Reading the interface: an antibody Fv against a YciI family protein

Our target was a YciI family protein from a Chloroflexota bacterium; the sequence shown may be one domain of it. The binder was an antibody Fv, and residues are numbered sequentially along each chain. Every structure and binding outcome in this talk was computed by a structure prediction model; none was measured.

Target: MKYILQMIVDESAWQNLTPEQMQPMIDEMERFNDQLRNGGAWVSGEGLDFSSNAKTVRVTDGERTVTDGPYGSAQEQLGGLWIIEAESIDDAVRWAKQVPMTNGSIEVRGLVPEE

Starting design: VH: QVQLQESGPGLVKPSETLSLTCTVSGGSIRSSYYYWGWIRQPPGKGLEWIGSIHKSGSTYYNPSLKSRVTISVDTSKNQFSLKMNSMTAADTAVYYCARFLIWLVSDRKHPHSLLTRYWGQGTLVTVSS VL: QSALTQPPSVSGAPGQRVAISCTGSSALIGEDNYVHWYQQLPRTAPKLLIYGNNKRLSGVPDRFSGSQSGTSASLVITGLQPEDEADYFCQSYDSDTDAIVFGTGTKVTVL

Predicted starting complex, target first:
């Protein structure tokens, strides 16, 4: 069964990082990604650009508009995601607990099953 | 510590294809936050970016070289490679591989940039008959 | 395609100030991008010195400083030392084309 792990963070933790400070954070993420691969759980994973660089397409009564920035004004934003293979949501949560982060959330949700 | 090392021939005949490989040690080639790139420097001249590859397989090339350059990645060997066709004497240069960091910034006027702290030592490629 | 232009050379005596300009189009230098600076000692690979227009990498002496205004960036070396004799390159990134652009390079000579 497939699950999404959504890393939801206050982007300020990344906003003022030096290249030298980014290095250990990237290294920790790659170690976690390797743990997923070695455990047979890896499907895909990506880090996202800052939400301030997003564009949002809104559809209201069939009319499309494009605005700069994220969908909402929340302090925390989606910073990255994984698709994993796990036996159950509890197994997926065990993986989510291993994501290297100090503050934020990992939202775990099952994908709609394929036939 | 991440280290990059170029390998390949130091001499190429005119019209032949240059093939270089960069071996990455002390780090993974599979990060979303890096582009893996090639830069060259003709003797006594400046730096010219050749192209870059992301773990996704997406490639980006200097428009002036794009028609004869291919960059590829071999994740099983933790390597990436450069092929450059139709070499001429003007292509004589030191060739560097480099790891470009996608430096993320929060200022809305400066969304992100690319920079490199990690270069190979460089390999001289001479195009001569 | 896009170019970052630097003076070919600058010189100064030990202890003096030298400045290196880097000029380009608004696509390369302006509010939407950053300029980085590299030092290249003879027969070595370049090394990152200044990033994000004006920030020093760890271990870089504070006699090196960077700035940006309009479509121009500058690297300044105060208290010039013999070991500062090197080539210096600015570099920018055009996010519209994903192109990495290096400046033409400046040789700093210590007299």

The site on the target combined a helical surface, including P19, E20, Q23, I26 and E30, with nearby loop and strand residues such as T18, F50 and E46. It therefore offered greasy patches beside polar and acidic groups. In the starting model, heavy-chain CDR-H1 lay along the helix, with S31 against E30 and Y34 hydrogen-bonded to Q23. Heavy-chain K55, in CDR-H2, formed a salt bridge with E46. The long CDR-H3 covered P19, M22 and F50, while light-chain Y51 packed against T18 and P19. Each variant below was built from the best design so far and compared with it.

1. The first variant carried two CDR-H3 mutations, heavy-chain R99H and S106Q. It ranked far lower, so the starting design stayed in place. R99 had hydrogen-bonded to target Q23, and S106 had packed against target Q15. Neither replacement was placed with confidence. Histidine is shorter than arginine and glutamine bulkier than serine, so either change may have hurt; the pair can't be separated.

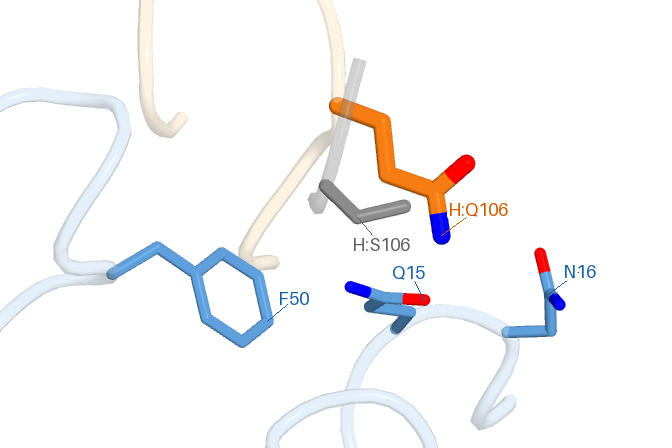
Heavy-chain S106Q, laid onto the earlier design's pose, near target Q15, N16 and F50; the old side chain is gray, the new one orange and the target's residues blue. In every panel, a dashed line is a polar contact in that particular model; only those that persist from model to model count as bonds in the text.

2. Next came heavy-chain Y34L in CDR-H1 together with L101A in CDR-H3. The modelled interaction became far weaker, and the pair was not carried forward. Y34 had hydrogen-bonded to target Q23 and packed on I26; L101 had covered P19 and M22. The model gave no reliable position for either new residue. Leucine can't supply tyrosine's hydroxyl, and alanine offers less greasy surface than leucine, so both losses plausibly contributed.

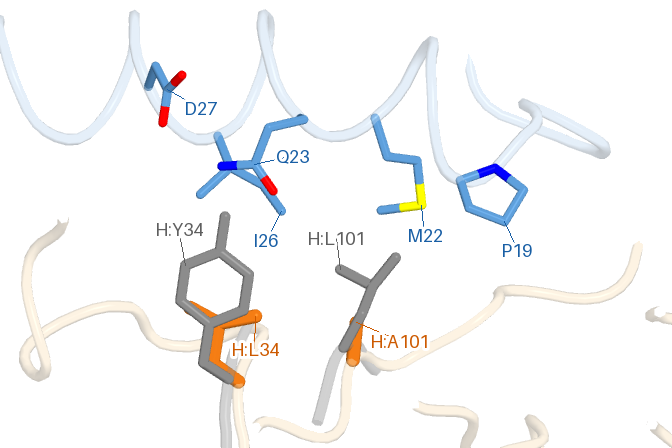
Heavy-chain Y34L and L101A with target P19, M22, Q23, I26 and D27.

3. This variant had one mutation in CDR-H1, heavy-chain S31Y. It ranked lower, and the best design so far was kept. The small S31 had sat against target E30, but the contacts of Y31 could not be modelled confidently. A likely reason is size: tyrosine is much larger than serine and may not have fitted there.

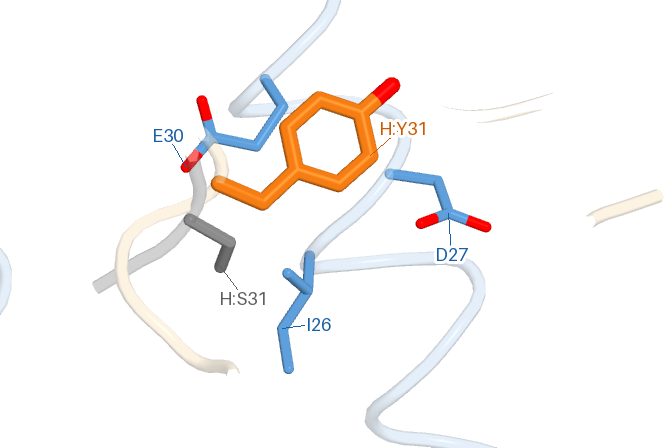
Heavy-chain S31Y with target I26, D27 and E30.

4. Here heavy-chain R30Y in CDR-H1 was combined with P111T in CDR-H3. The ranking was essentially unchanged, and the mutations were not kept. R30 had lain near target R37, a pairing of like charges; Y30 packed on target W42 instead. T111 still packed on target N53 and added a hydrogen bond to it, while heavy-chain S106 gained one to N16. These extra contacts brought no predicted gain, and the contacts don't say why.

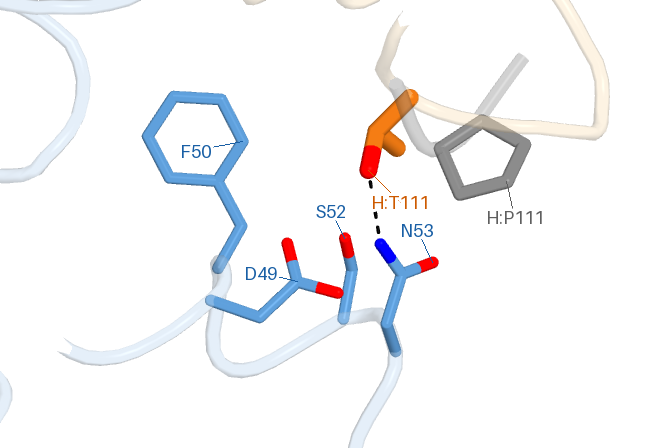
Heavy-chain P111T with target D49, F50, S52 and N53.

5. The next mutation was heavy-chain L115Y, in CDR-H3. It was predicted to bind far more weakly, so L115 remained. That leucine had packed on target P19, whereas Y115 had no dependable placement. Tyrosine is bulkier than leucine and carries a polar hydroxyl, either of which might have disturbed this greasy contact.

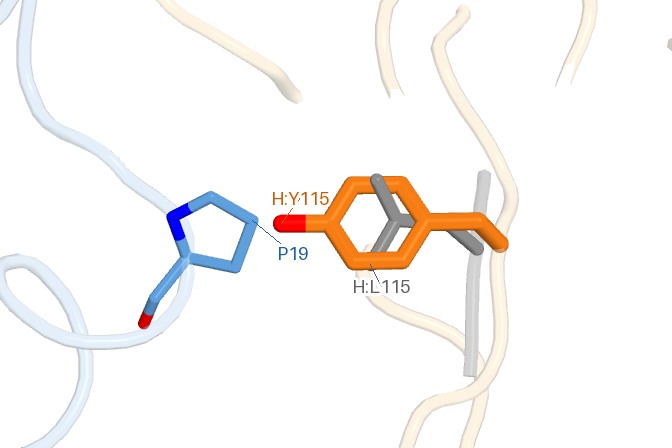
Heavy-chain L115Y, laid onto the earlier design's pose, near target P19.

6. In CDR-H2, heavy-chain K55R was tried. It ranked about level with the best design so far, which was retained. K55 had made a salt bridge with target E46 and a hydrogen bond to the backbone of G45. R55 kept both, but came close to the like-charged R37, and heavy-chain R117 lost its packing on E20. Since lysine and arginine are both positively charged, either could plausibly answer E46.

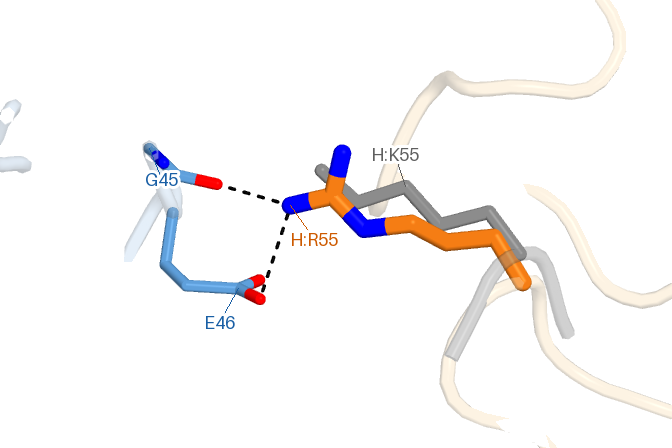
Heavy-chain K55R with target G45 and E46.

7. Two heavy-chain mutations came together in this variant: S31D in CDR-H1 and L115I in CDR-H3. Its modelled interaction was far weaker, and it was set aside. S31 had rested against target E30 and L115 against P19; neither new side chain was confidently positioned. Aspartate would bring a negative charge towards the negative E30, which may have been unfavorable. How much L115I contributed is unknown.

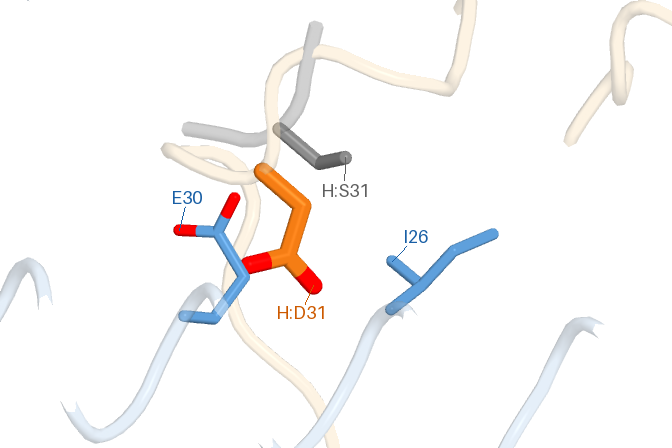
Heavy-chain S31D, laid onto the earlier design's pose, near target I26 and E30.

8. Position 106 in CDR-H3 came up again, now as heavy-chain S106P. This variant ranked higher and became the best design so far. S106 had packed only on target Q15; P106 packed on both Q15 and F50. Elsewhere, R30 gained a salt bridge with D34, and Y34 exchanged its hydrogen bond to Q23 for one to D27. W103 lost its hydrogen bond to the backbone of L17. Proline's greasier surface probably suited F50 better than serine did.

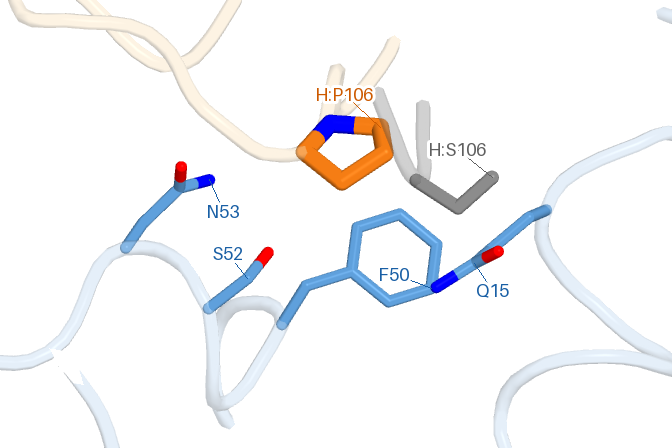
Heavy-chain S106P with target Q15, F50, S52 and N53.

9. Attention then moved to the light chain, with Y51N at a framework position. The variant ranked far lower and went no further. Y51 had packed against target T18 and P19, while N51 could not be placed reliably. Asparagine is smaller, polar and not aromatic, so it was probably a poor substitute for a ring lying against proline.

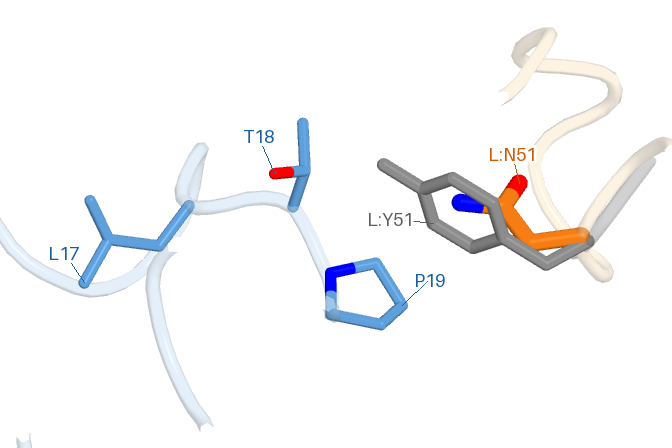
Light-chain Y51N, laid onto the earlier design's pose, near target L17, T18 and P19.

10. Back in CDR-H3, the mutation was heavy-chain L101D. It was predicted to bind far more weakly, and L101 was kept. In the best design so far, L101 packed on target P19 and Q23; D101 had no trustworthy pose. Burying a charged aspartate against a greasy surface is costly, which fits the drop.

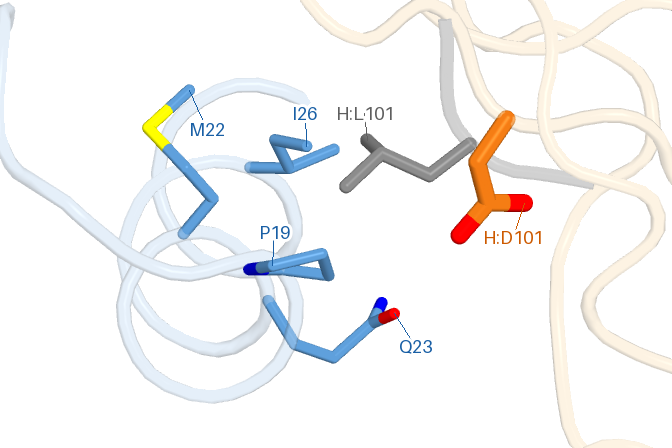
Heavy-chain L101D with target P19, M22, Q23 and I26.

11. Near the end of CDR-H3, heavy-chain R117M was tested. The modelled interaction grew stronger, and the variant became the best design so far. R117 had packed on target P19 and E20 and hydrogen-bonded to Q23. M117 kept the packing but gave up the hydrogen bond. Methionine's uncharged, greasy side chain may simply have been a better match for P19.

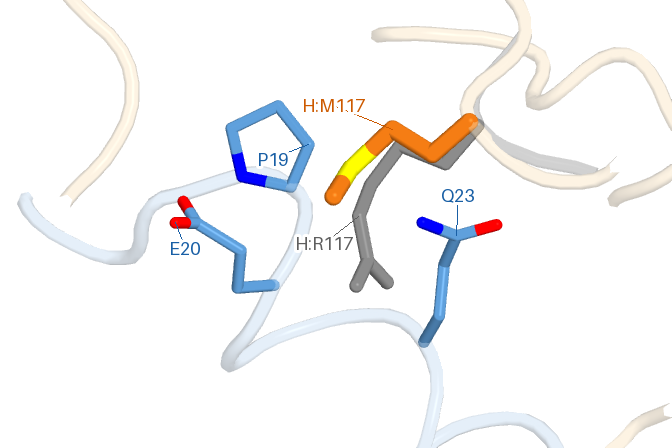
Heavy-chain R117M with target P19, E20 and Q23.

12. Position 115 returned as heavy-chain L115W. The ranking barely moved, and L115 stayed. W115 packed on target P19 just as leucine had. Light-chain L57 gained packing on P19, while heavy-chain L101 lost its own. Tryptophan is large but mostly greasy, which may be why it was tolerated here.

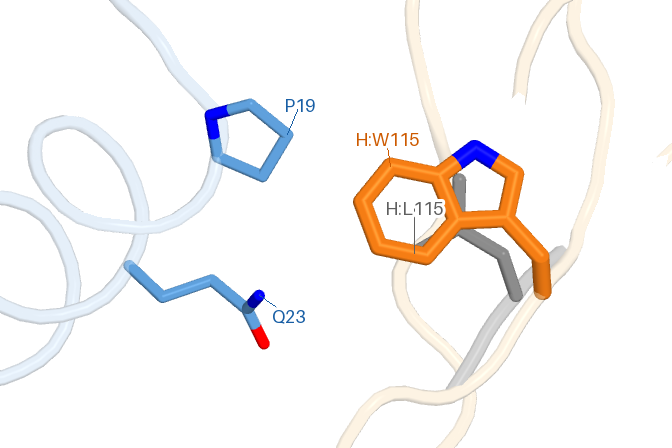
Heavy-chain L115W with target P19 and Q23.

13. Light-chain Y51 was mutated again, this time as Y51I. The variant ranked far lower and was dropped. I51 still packed on target P19, and heavy-chain S31 even gained a hydrogen bond to E30, but light-chain L57 lost its packing on E20. Greasy contact alone was evidently not enough; the missing aromatic ring is one possible reason, though the contacts don't settle it.

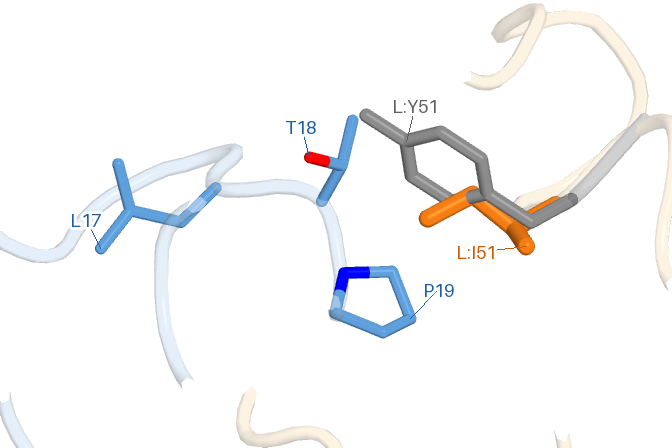
Light-chain Y51I with target L17, T18 and P19.

14. This variant joined heavy-chain S31D to light-chain Y51N. It was predicted to bind far more weakly, leaving the best design so far unchanged. S31 had packed on target E30 and Y51 on P19, and confidence was lost at both positions. Y51N had already ranked far lower alone, so it could account for much of this drop; the share due to D31 beside the like-charged E30 remains open.

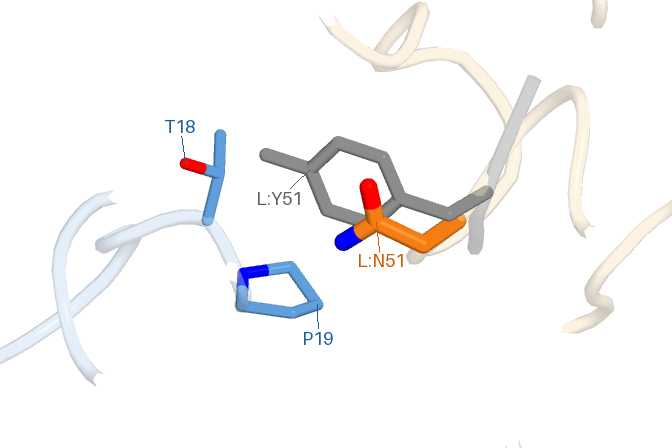
Light-chain Y51N with target T18 and P19.

15. Two aromatic mutations followed, heavy-chain Y33W in CDR-H1 and L101F in CDR-H3. Together they ranked higher and became the best design so far. W33 kept the packing on target I26 that Y33 had made. L101 had touched P19 and Q23, whereas F101 packed on P19, M22, Q23 and I26. Heavy-chain S31 also gained a hydrogen bond to E30. The larger phenylalanine plausibly covered more of the greasy surface, but the two mutations were never tested apart.

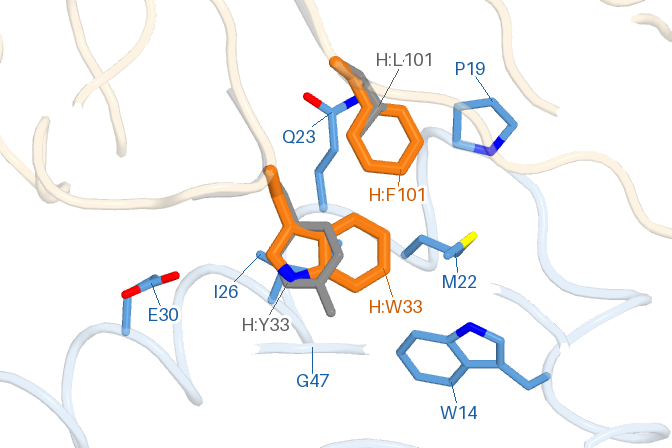
Heavy-chain L101F and Y33W with target W14, P19, M22, Q23, I26, E30 and G47.

16. The next mutation was heavy-chain D107L, in CDR-H3. It ranked lower, and D107 was retained. D107 had hydrogen-bonded through its backbone to target S52 and N53, and through its side chain to S52. L107 kept only marginal contact with those residues. Leucine's side chain can't hydrogen-bond, so it was a poor match for this polar corner.

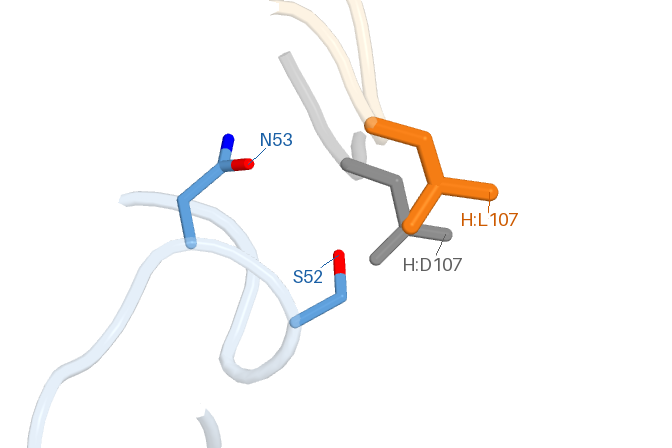
Heavy-chain D107L with target S52 and N53.

The overall best was therefore the variant from paragraph 15, carrying heavy-chain Y33W, L101F, S106P and R117M, with the light chain unchanged. It ranked far higher than the starting design, and its interface was modelled with confidence.

Final design: VH: QVQLQESGPGLVKPSETLSLTCTVSGGSIRSSWYYWGWIRQPPGKGLEWIGSIHKSGSTYYNPSLKSRVTISVDTSKNQFSLKMNSMTAADTAVYYCARFFIWLVPDRKHPHSLLTMYWGQGTLVTVSS VL: QSALTQPPSVSGAPGQRVAISCTGSSALIGEDNYVHWYQQLPRTAPKLLIYGNNKRLSGVPDRFSGSQSGTSASLVITGLQPEDEADYFCQSYDSDTDAIVFGTGTKVTVL

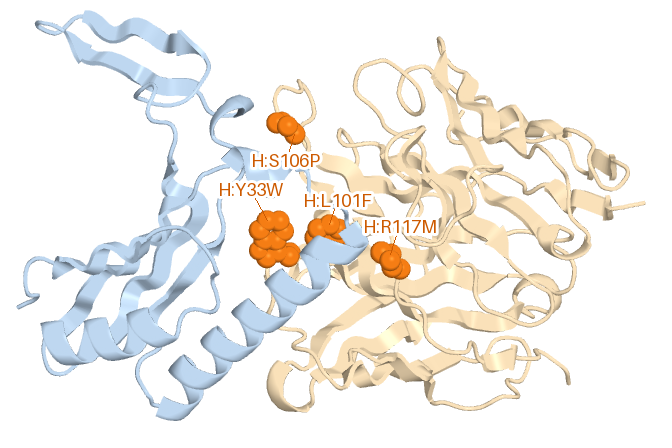
The whole final complex, with the target in pale blue, the binder in pale orange and the side chains that differ from the start as orange spheres.

What, then, did the predictions favor for this target? Around P19, they favored greasy side chains from CDR-H3. At heavy-chain 101, aspartate was strongly disfavored, while phenylalanine did well alongside Y33W. Methionine outranked arginine at 117. At 115, leucine and tryptophan ranked alike, but tyrosine was poor; isoleucine was seen only beside S31D. Light-chain Y51 looked hardest to replace, since both asparagine and isoleucine ranked far lower.

Next to target Q15 and F50, proline at heavy-chain 106 was favored over serine. Near S52 and N53, D107 was worth keeping for its polar contacts. Facing E46, a positive charge at position 55 fitted, whether lysine or arginine.

Beside E30, the small S31 was preferred to tyrosine, and aspartate is best avoided, though it appeared only in combinations. Y34 and R99, which reached Q23 and D27 in the final model, also seem worth keeping, but their replacements were tested only in pairs. In short, the predictions favored greasy, often aromatic cover over P19 and I26, with polar or charged partners at the edges, and they warned against negative charge near E30 or buried at position 101.